# Minibinder against a Saprospiraceae glyoxalase

The target was a glyoxalase from a Saprospiraceae bacterium.

Target sequence: MKATIIKTGIIRAFVPAKEFDIERSFYREIGFEERTYDDSLSVFSQGEFSFYLQNYYVKDWADNFMMFLEVDDVDQWFYFLKGLDLENKYAGIRFAEPVDEPWGRVCRLVTPTGVLWHFGKFIN

Starting binder: QNEEQIRQFMASSYAFLIELKLEDGDLDPSNKRQVAEWLRKYKRYAGDDASADLIERVKAFLASQ

Predicted complex (target, then binder):
Amino acid sequence: MKATIIKTGIIRAFVPAKEFDIERSFYREIGFEERTYDDSLSVFSQGEFSFYLQNYYVKDWADNFMMFLEVDDVDQWFYFLKGLDLENKYAGIRFAEPVDEPWGRVCRLVTPTGVLWHFGKFIN
Amino acid sequence: QNEEQIRQFMASSYAFLIELKLEDGDLDPSNKRQVAEWLRKYKRYAGDDASADLIERVKAFLASQ
Repeated sequence: MKATIIKTGIIRAFVPAKEFDIERSFYREIGFEERTYDDSLSVFSQGEFSFYLQNYYVKDWADNFMMFLEVDDVDQWFYFLKGLDLENKYAGIRFAEPVDEPWGRVCRLVTPTGVLWHFGKFIN
Repeated sequence: QNEEQIRQFMASSYAFLIELKLEDGDLDPSNKRQVAEWLRKYKRYAGDDASADLIERVKAFLASQ
């Protein structure tokens, strides 16, 4: 296996934002720490996970953009989000109660931009 | 994770997105096109498990004015 000694750093997706400042506010509220680079790009982090939020939007791209964040307790995460009253603060946000699926448990949320987040835990 | 579990995950994700657009009822052509694309993906991943009820509701949505 020739790649076993290759050192790597972090890897980040570039996540779109329809309204950059609104999307930044949303991600900060749900618990990501922001480091702003400029008026078109921020880094959002939680633990070892991070992504770029970029001020760039194409509807078909954003509508098909999906994220999965593994969490240790899906129900606790759901109640945290529910307590934030996000649907009354952000137009276009939708989220649903956790459901069990054959692979695990998941809570789904669509951001104001249309990005689909899964907050899930695998069966084990 | 096995291939069947991944297909089920993808099918349920597209079904979730479709349901939201059906609930919204926004008949803008771009939304209709998106729902139509999501239905194709849903059926591909769901295979024989595809919900006939969901398919019929999408057809009605796409035909609406």

Nothing was measured at the bench, and all structures and binding outcomes here are model predictions.

## The binder's first helix

The first mutant made I6L, F9M, N31T and Q65N in the starting binder, the initial template. F9 had packed on the target's F68, W103 and H118, and N31 had hydrogen-bonded to target K59, while I6 and Q65 had no stable contacts. The mutant was predicted to bind on par with the template, which was kept. L6 and M9 both reached target F122, but M9 left H118 and T31 lost the hydrogen bond, so gains and losses may have cancelled.

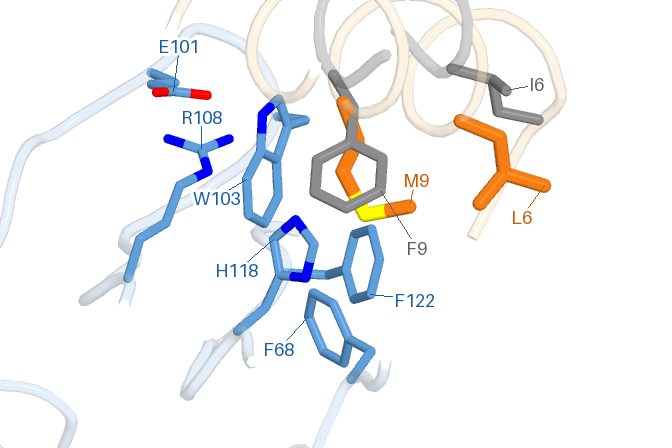
F9M and I6L near target F68, W103, H118 and F122, with old side chains gray, new ones orange and target residues blue. Dashes in these pictures mark polar contacts in a single prediction; the text goes by what most predictions agree on, which may be fewer bonds.

Q5N and F16L shortened a glutamine lying on target W103 and a phenylalanine lying on target A96, R108 and L116. Taken together, they appeared to disfavor binding in the model and were dropped. No reliable bound structure emerged. The smaller side chains may have covered these surfaces less well.

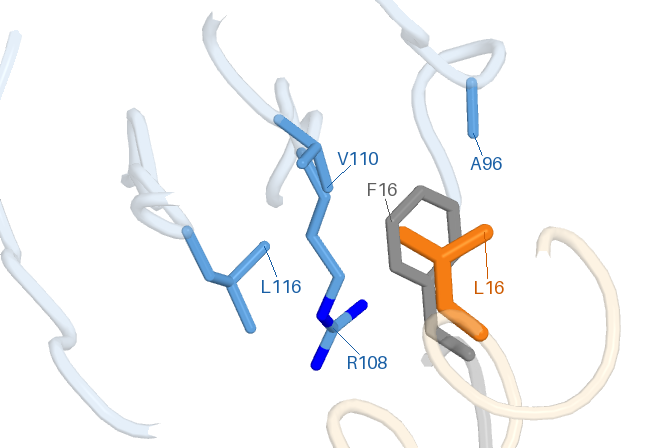
F16L beside target A96, R108, V110 and L116.

## Helix 2 and the target's D60 and D63

Q8H and Q34R replaced glutamines that had packed on target P102 and hydrogen-bonded to target N64, respectively. For this pair the predicted verdict was favorable, and the mutant became the template. H8 touched target E101 as well as P102, and R34 formed salt bridges with target D60 and D63, although binder N31 lost its hydrogen bond. A long, positive side chain plausibly suited the two aspartates, but neither mutation was tried alone.

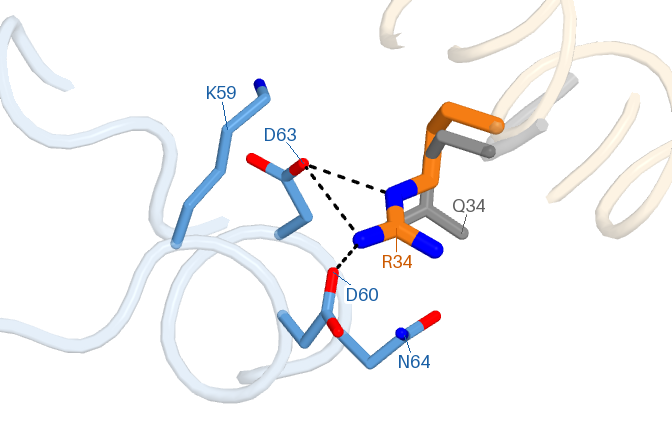
Q34R among target K59, D60, D63 and N64.

## The binder's N-terminus and the target's W103 loop

The next mutant combined Q1P, H8Q and F9M. Q1 had rested on target F122, H8 on target E101 and P102, and F9 on target F68, W103 and H118. It was predicted to be a better binder and took over as the template, keeping R34 but restoring Q8. P1 stayed on F122, Q8 lay on W103, and M9 kept F68 and W103. Binder Q5 moved from target P102 to F122 and hydrogen-bonded to the backbone of target I123. Flexible methionine may have helped the helix settle, though the earlier mutant containing F9M had shown no net gain.

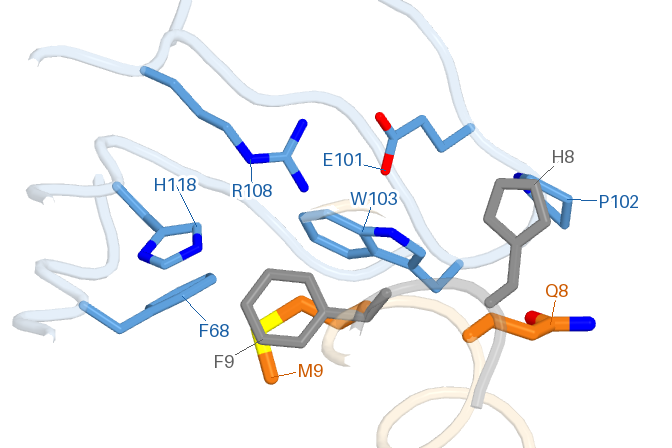
F9M and H8Q near target F68, E101, P102, W103 and H118.

Q5F and Q8R changed two glutamines that packed on target W103. Q5 had also touched target F122 and hydrogen-bonded to the backbones of W103 and I123. As a pair, they appeared to weaken predicted binding and were not kept. F5 held only W103, and R8 shifted to target P102. A phenyl ring cannot replace an amide's hydrogen bonds, which probably contributed.

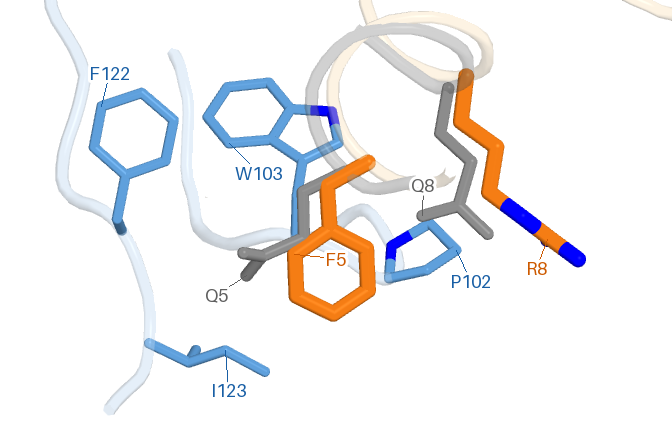
Q5F and Q8R beside target P102, W103, F122 and I123.

Q5R and Q8F altered the same glutamines, together with S13D and L17I. S13 had hydrogen-bonded to target R108 and H118, and L17 had packed on target L116. The computed verdict was strongly unfavorable, so the template stood. The model could not place the mutant with confidence. Despite the nearby arginine, aspartate may have been too bulky or too costly to bury at position 13.

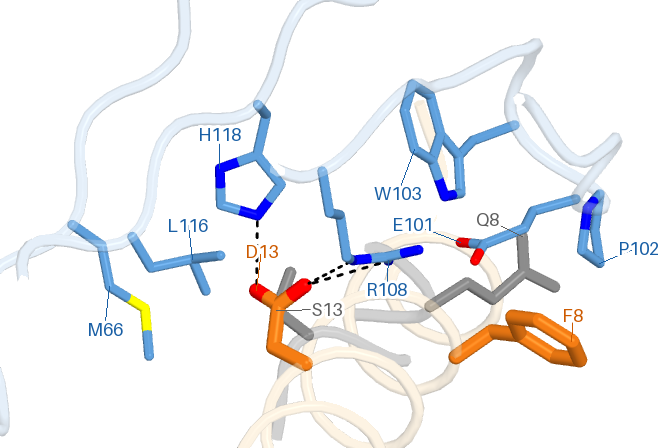
S13D and Q8F near target P102, W103, R108 and H118.

## The charged edges of the site

L20V, D24E and K41N came next. L20 had packed on target R94, D24 had formed a salt bridge with it, and K41 had only grazed target N64. This was likely a poorer binder by prediction and was set aside. V20 still touched R94, but E24 and N41 made no lasting contact. Glutamate kept the charge yet lost the bridge, suggesting that side-chain length mattered.

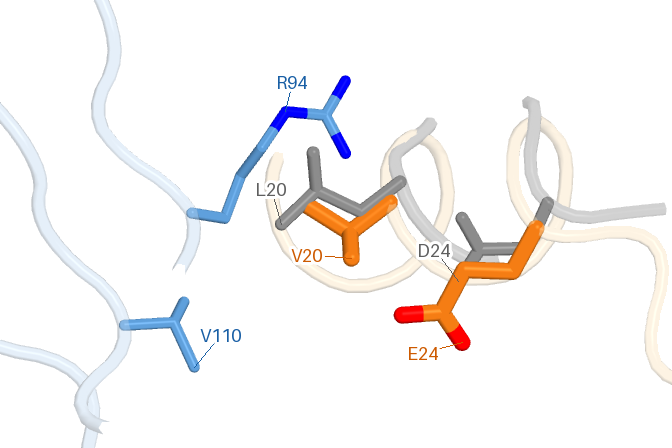
L20V and D24E beside target R94 and V110.

Another mutant carried M9E, L17F, D24N and R34E. M9 had packed on target F68 and W103, and L17 on target L116. D24 had paired with target R94, and R34 with target D60 and D63. Together the mutations appeared to disfavor binding strongly in the model, and none was retained. No dependable complex was obtained. Possible causes included an acid on an aromatic patch, another facing two aspartates, and the missing charge opposite R94.

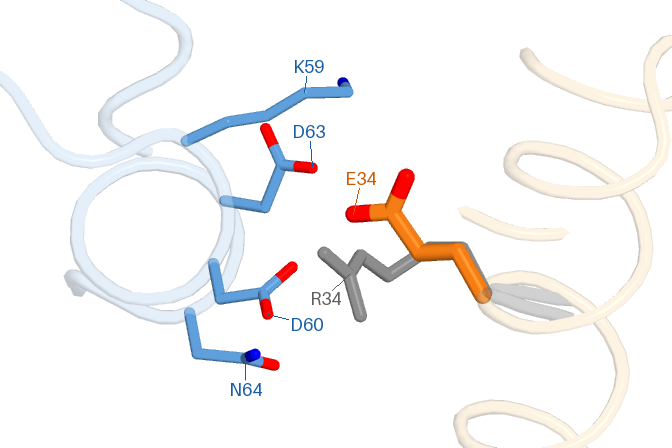
R34E, overlaid on the template's pose, with target K59, D60, D63 and N64.

## The middle of helix 1 and the target's R108

Q5F returned with S12R and F16L. Q5 had bonded to the backbones of target W103 and I123, S12 had hydrogen-bonded to target E101, W103 and R108, and F16 had covered target A96, R108 and L116. The predicted verdict was very unfavorable, and the template was unchanged. R12 formed a salt bridge with E101 but lost the serine's other partners, F5 lacked the backbone bonds, and L16 no longer reached L116. The new ion pair apparently could not repay these losses.

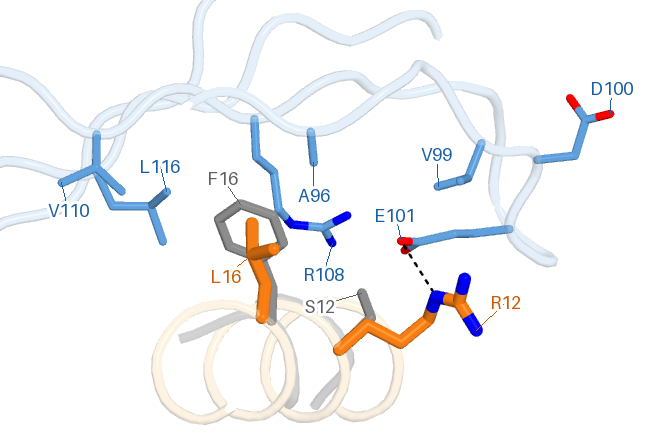
S12R and F16L near target A96, E101, R108 and L116.

Q5R, Q8F, S12W and D24Q were then combined. The old residues had supplied, respectively, the backbone hydrogen bonds, packing on target W103, hydrogen bonds around target R108, and a salt bridge to target R94. The mutant was expected to bind less well than the template and was discarded. R5, F8 and W12 all packed on target P102, while Q24 only brushed target G92. Added bulk seemed a poor substitute for the specific polar contacts.

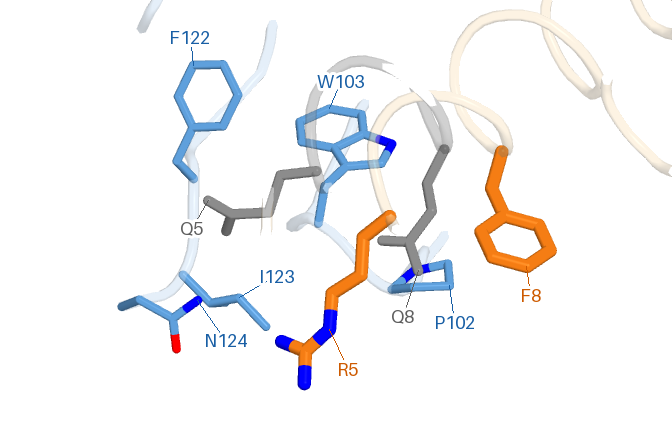
Q5R and Q8F beside target P102, W103, F122 and I123.

S13G, F16I, L20F and E23H ran along one face of the helix. S13 had bonded to target R108 and H118, F16 had covered target A96, R108 and L116, and L20 and E23 had both met target R94. As a set, they appeared to harm predicted binding badly and were dropped. The binding mode was left uncertain. Glycine removes the hydroxyl and tends to loosen helices, and isoleucine lacks a broad ring, so either could have contributed.

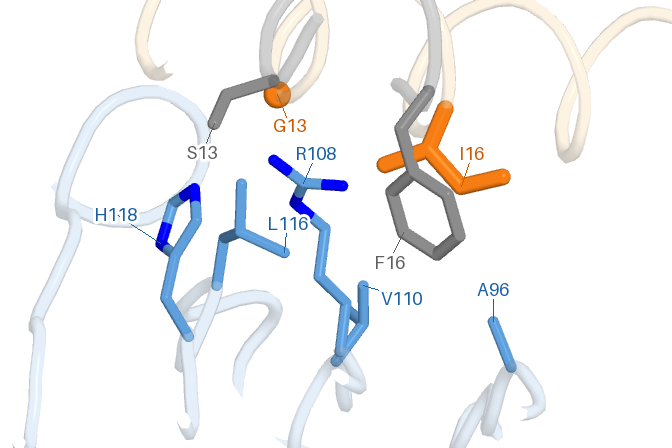
F16I and S13G near target A96, R108, L116 and H118.

M9K, S12E, S13Q and E37L replaced the methionine on target F68 and W103, both serines bonded to target R108, and a glutamate in marginal contact with target N64. Here the computed verdict was strongly unfavorable, leaving the template in place. No trustworthy bound structure was found. Lysine put a charge on the aromatic patch, and longer side chains may have crowded the serine sites.

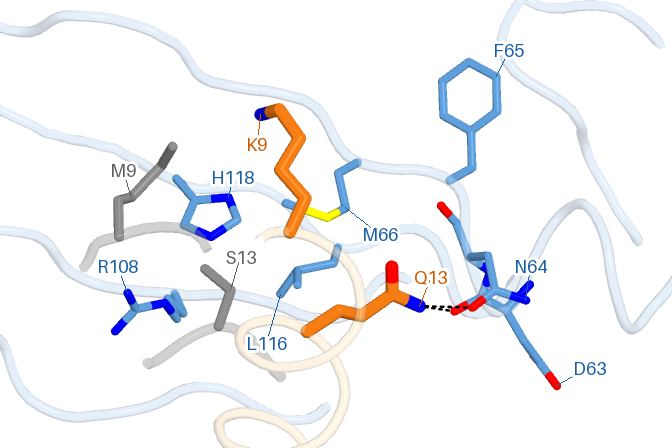
S13Q and M9K near target M66, R108, L116 and H118.

Q5Y, Q8L, S12A and L20E followed. Q5 and Q8 had lain against target W103, S12 had bonded to target E101, W103 and R108, and L20 had packed on target R94. The mutant was predicted to be a much poorer binder and was not kept. Y5 touched W103 without the backbone bonds, L8 and A12 made only glancing contacts, and E20 packed on target R94 and V110 without a salt bridge. Since alanine is small, position 12 probably needed serine's hydroxyl as well as its size.

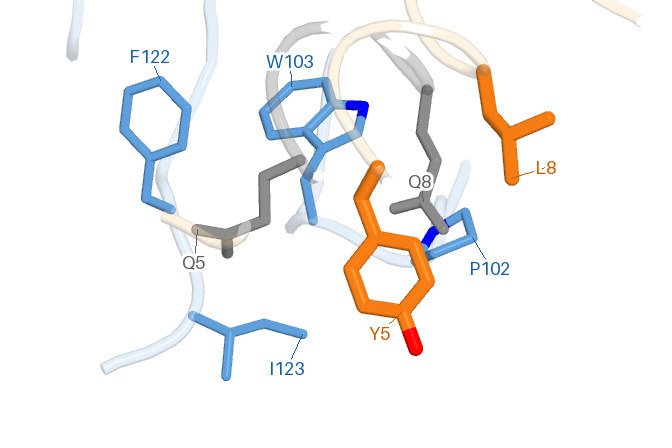
Q5Y and Q8L beside target P102, W103, F122 and I123.

## The rim and the binder's outer surface

Y14F, E23N and R34E changed a tyrosine on target M66, a glutamate paired with target R94, and the arginine bridging target D60 and D63. Taken together, they appeared to disfavor binding sharply in the model and were set aside. F14 kept M66, but N23 lost contact. E34 paired with target K59 while sitting close to both aspartates, where repulsion probably outweighed the new bridge.

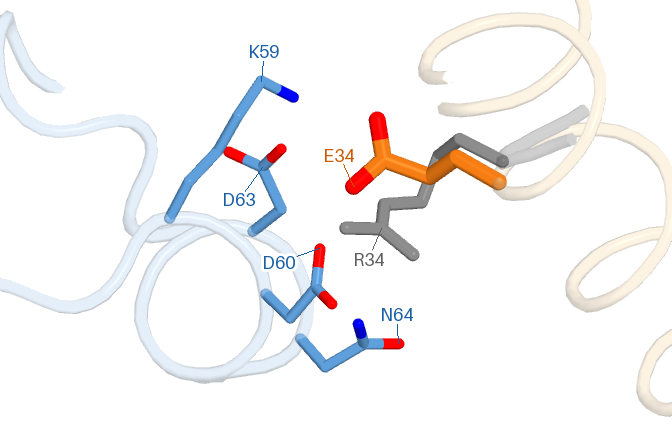
R34E among target K59, D60, D63 and N64.

N2S, K21R, E23Q and R44F were introduced together. K21 had sat near the like-charged target K59, E23 had paired with target R94, and N2 and R44 had no regular contacts. The predicted verdict was favorable, and this mutant became the template. R21 remained near K59 but gained a salt bridge to target D63, Q23 hydrogen-bonded to R94, and S2 and F44 stayed off the target. Arginine's reach may have helped, while glutamine preserved a link that the shorter asparagine had lost.

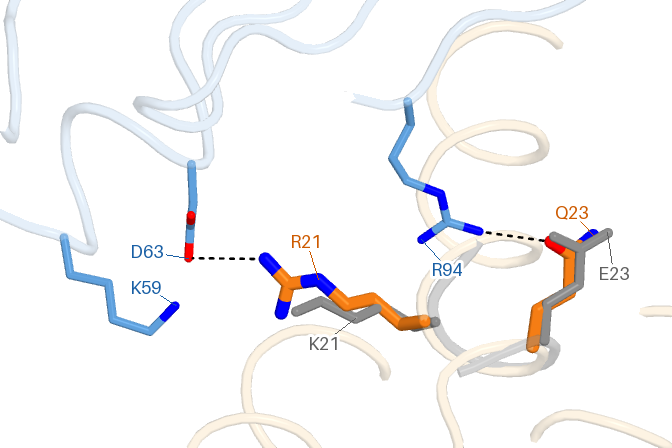
K21R and E23Q with target K59, D63 and R94.

Of the residues changed by E4K, I6L, D28S and A52P, only I6 had touched the target, at F122. The mutant was predicted to be a better binder and replaced the template. L6 also packed on F122, and the other three made no stable contact, so the contacts did not explain the gain.

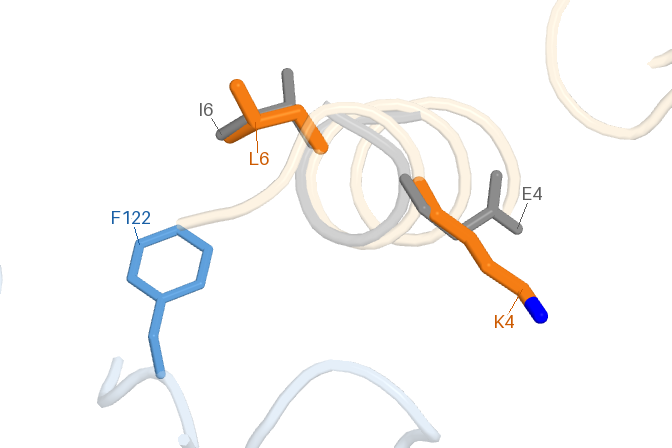
I6L and E4K with target F122.

## The complete interface

That last mutant was the best overall and was predicted to bind far better than the start, with a confidently modelled interface. It carried Q1P, N2S, E4K, I6L, F9M, K21R, E23Q, D28S, Q34R, R44F and A52P.

Final binder: PSEKQLRQMMASSYAFLIELRLQDGDLSPSNKRRVAEWLRKYKFYAGDDASPDLIERVKAFLASQ

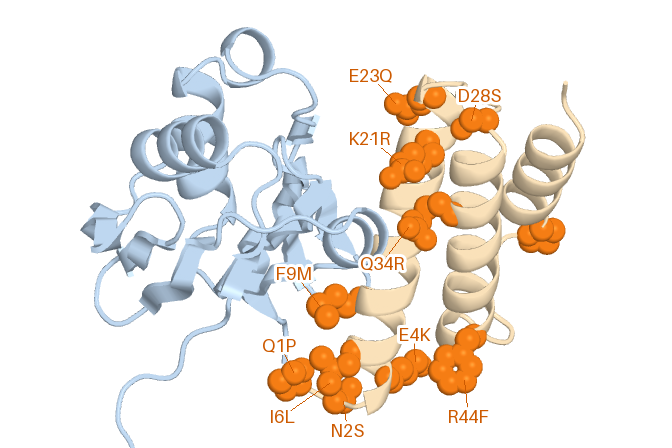
The final complex, with the target pale blue, the binder pale orange and side chains that differ from the start as orange spheres.

## What the predictions favored

Every mutant changed several residues, so preferences at single positions remain inferences. On binder helix 1, the predictions favored Q5 for hydrogen bonds to the backbones of target W103 and I123, and small hydroxyl side chains at 12 and 13 for target E101, R108 and H118. They favored a hydrophobic residue at 9, such as methionine, on target F68, W103 and F122, and phenylalanine at 16 over target A96, R108 and L116. Leucines at 17 and 20 completed that face.

At the edges, they favored arginines at binder positions 21 and 34 facing the target's D60 and D63 patch, and D24 with glutamine or glutamate at 23 facing target R94. Binder Y14 on target M66 and W38 on target D63 and N64 were present in both the starting and final designs.

The changes to avoid, going by the predictions, were an acid at binder position 34, a charge at 9, an aliphatic residue at 16, and replacements for Q5, S12, S13 or D24. Every mutant carrying one of these was predicted to bind worse than its template.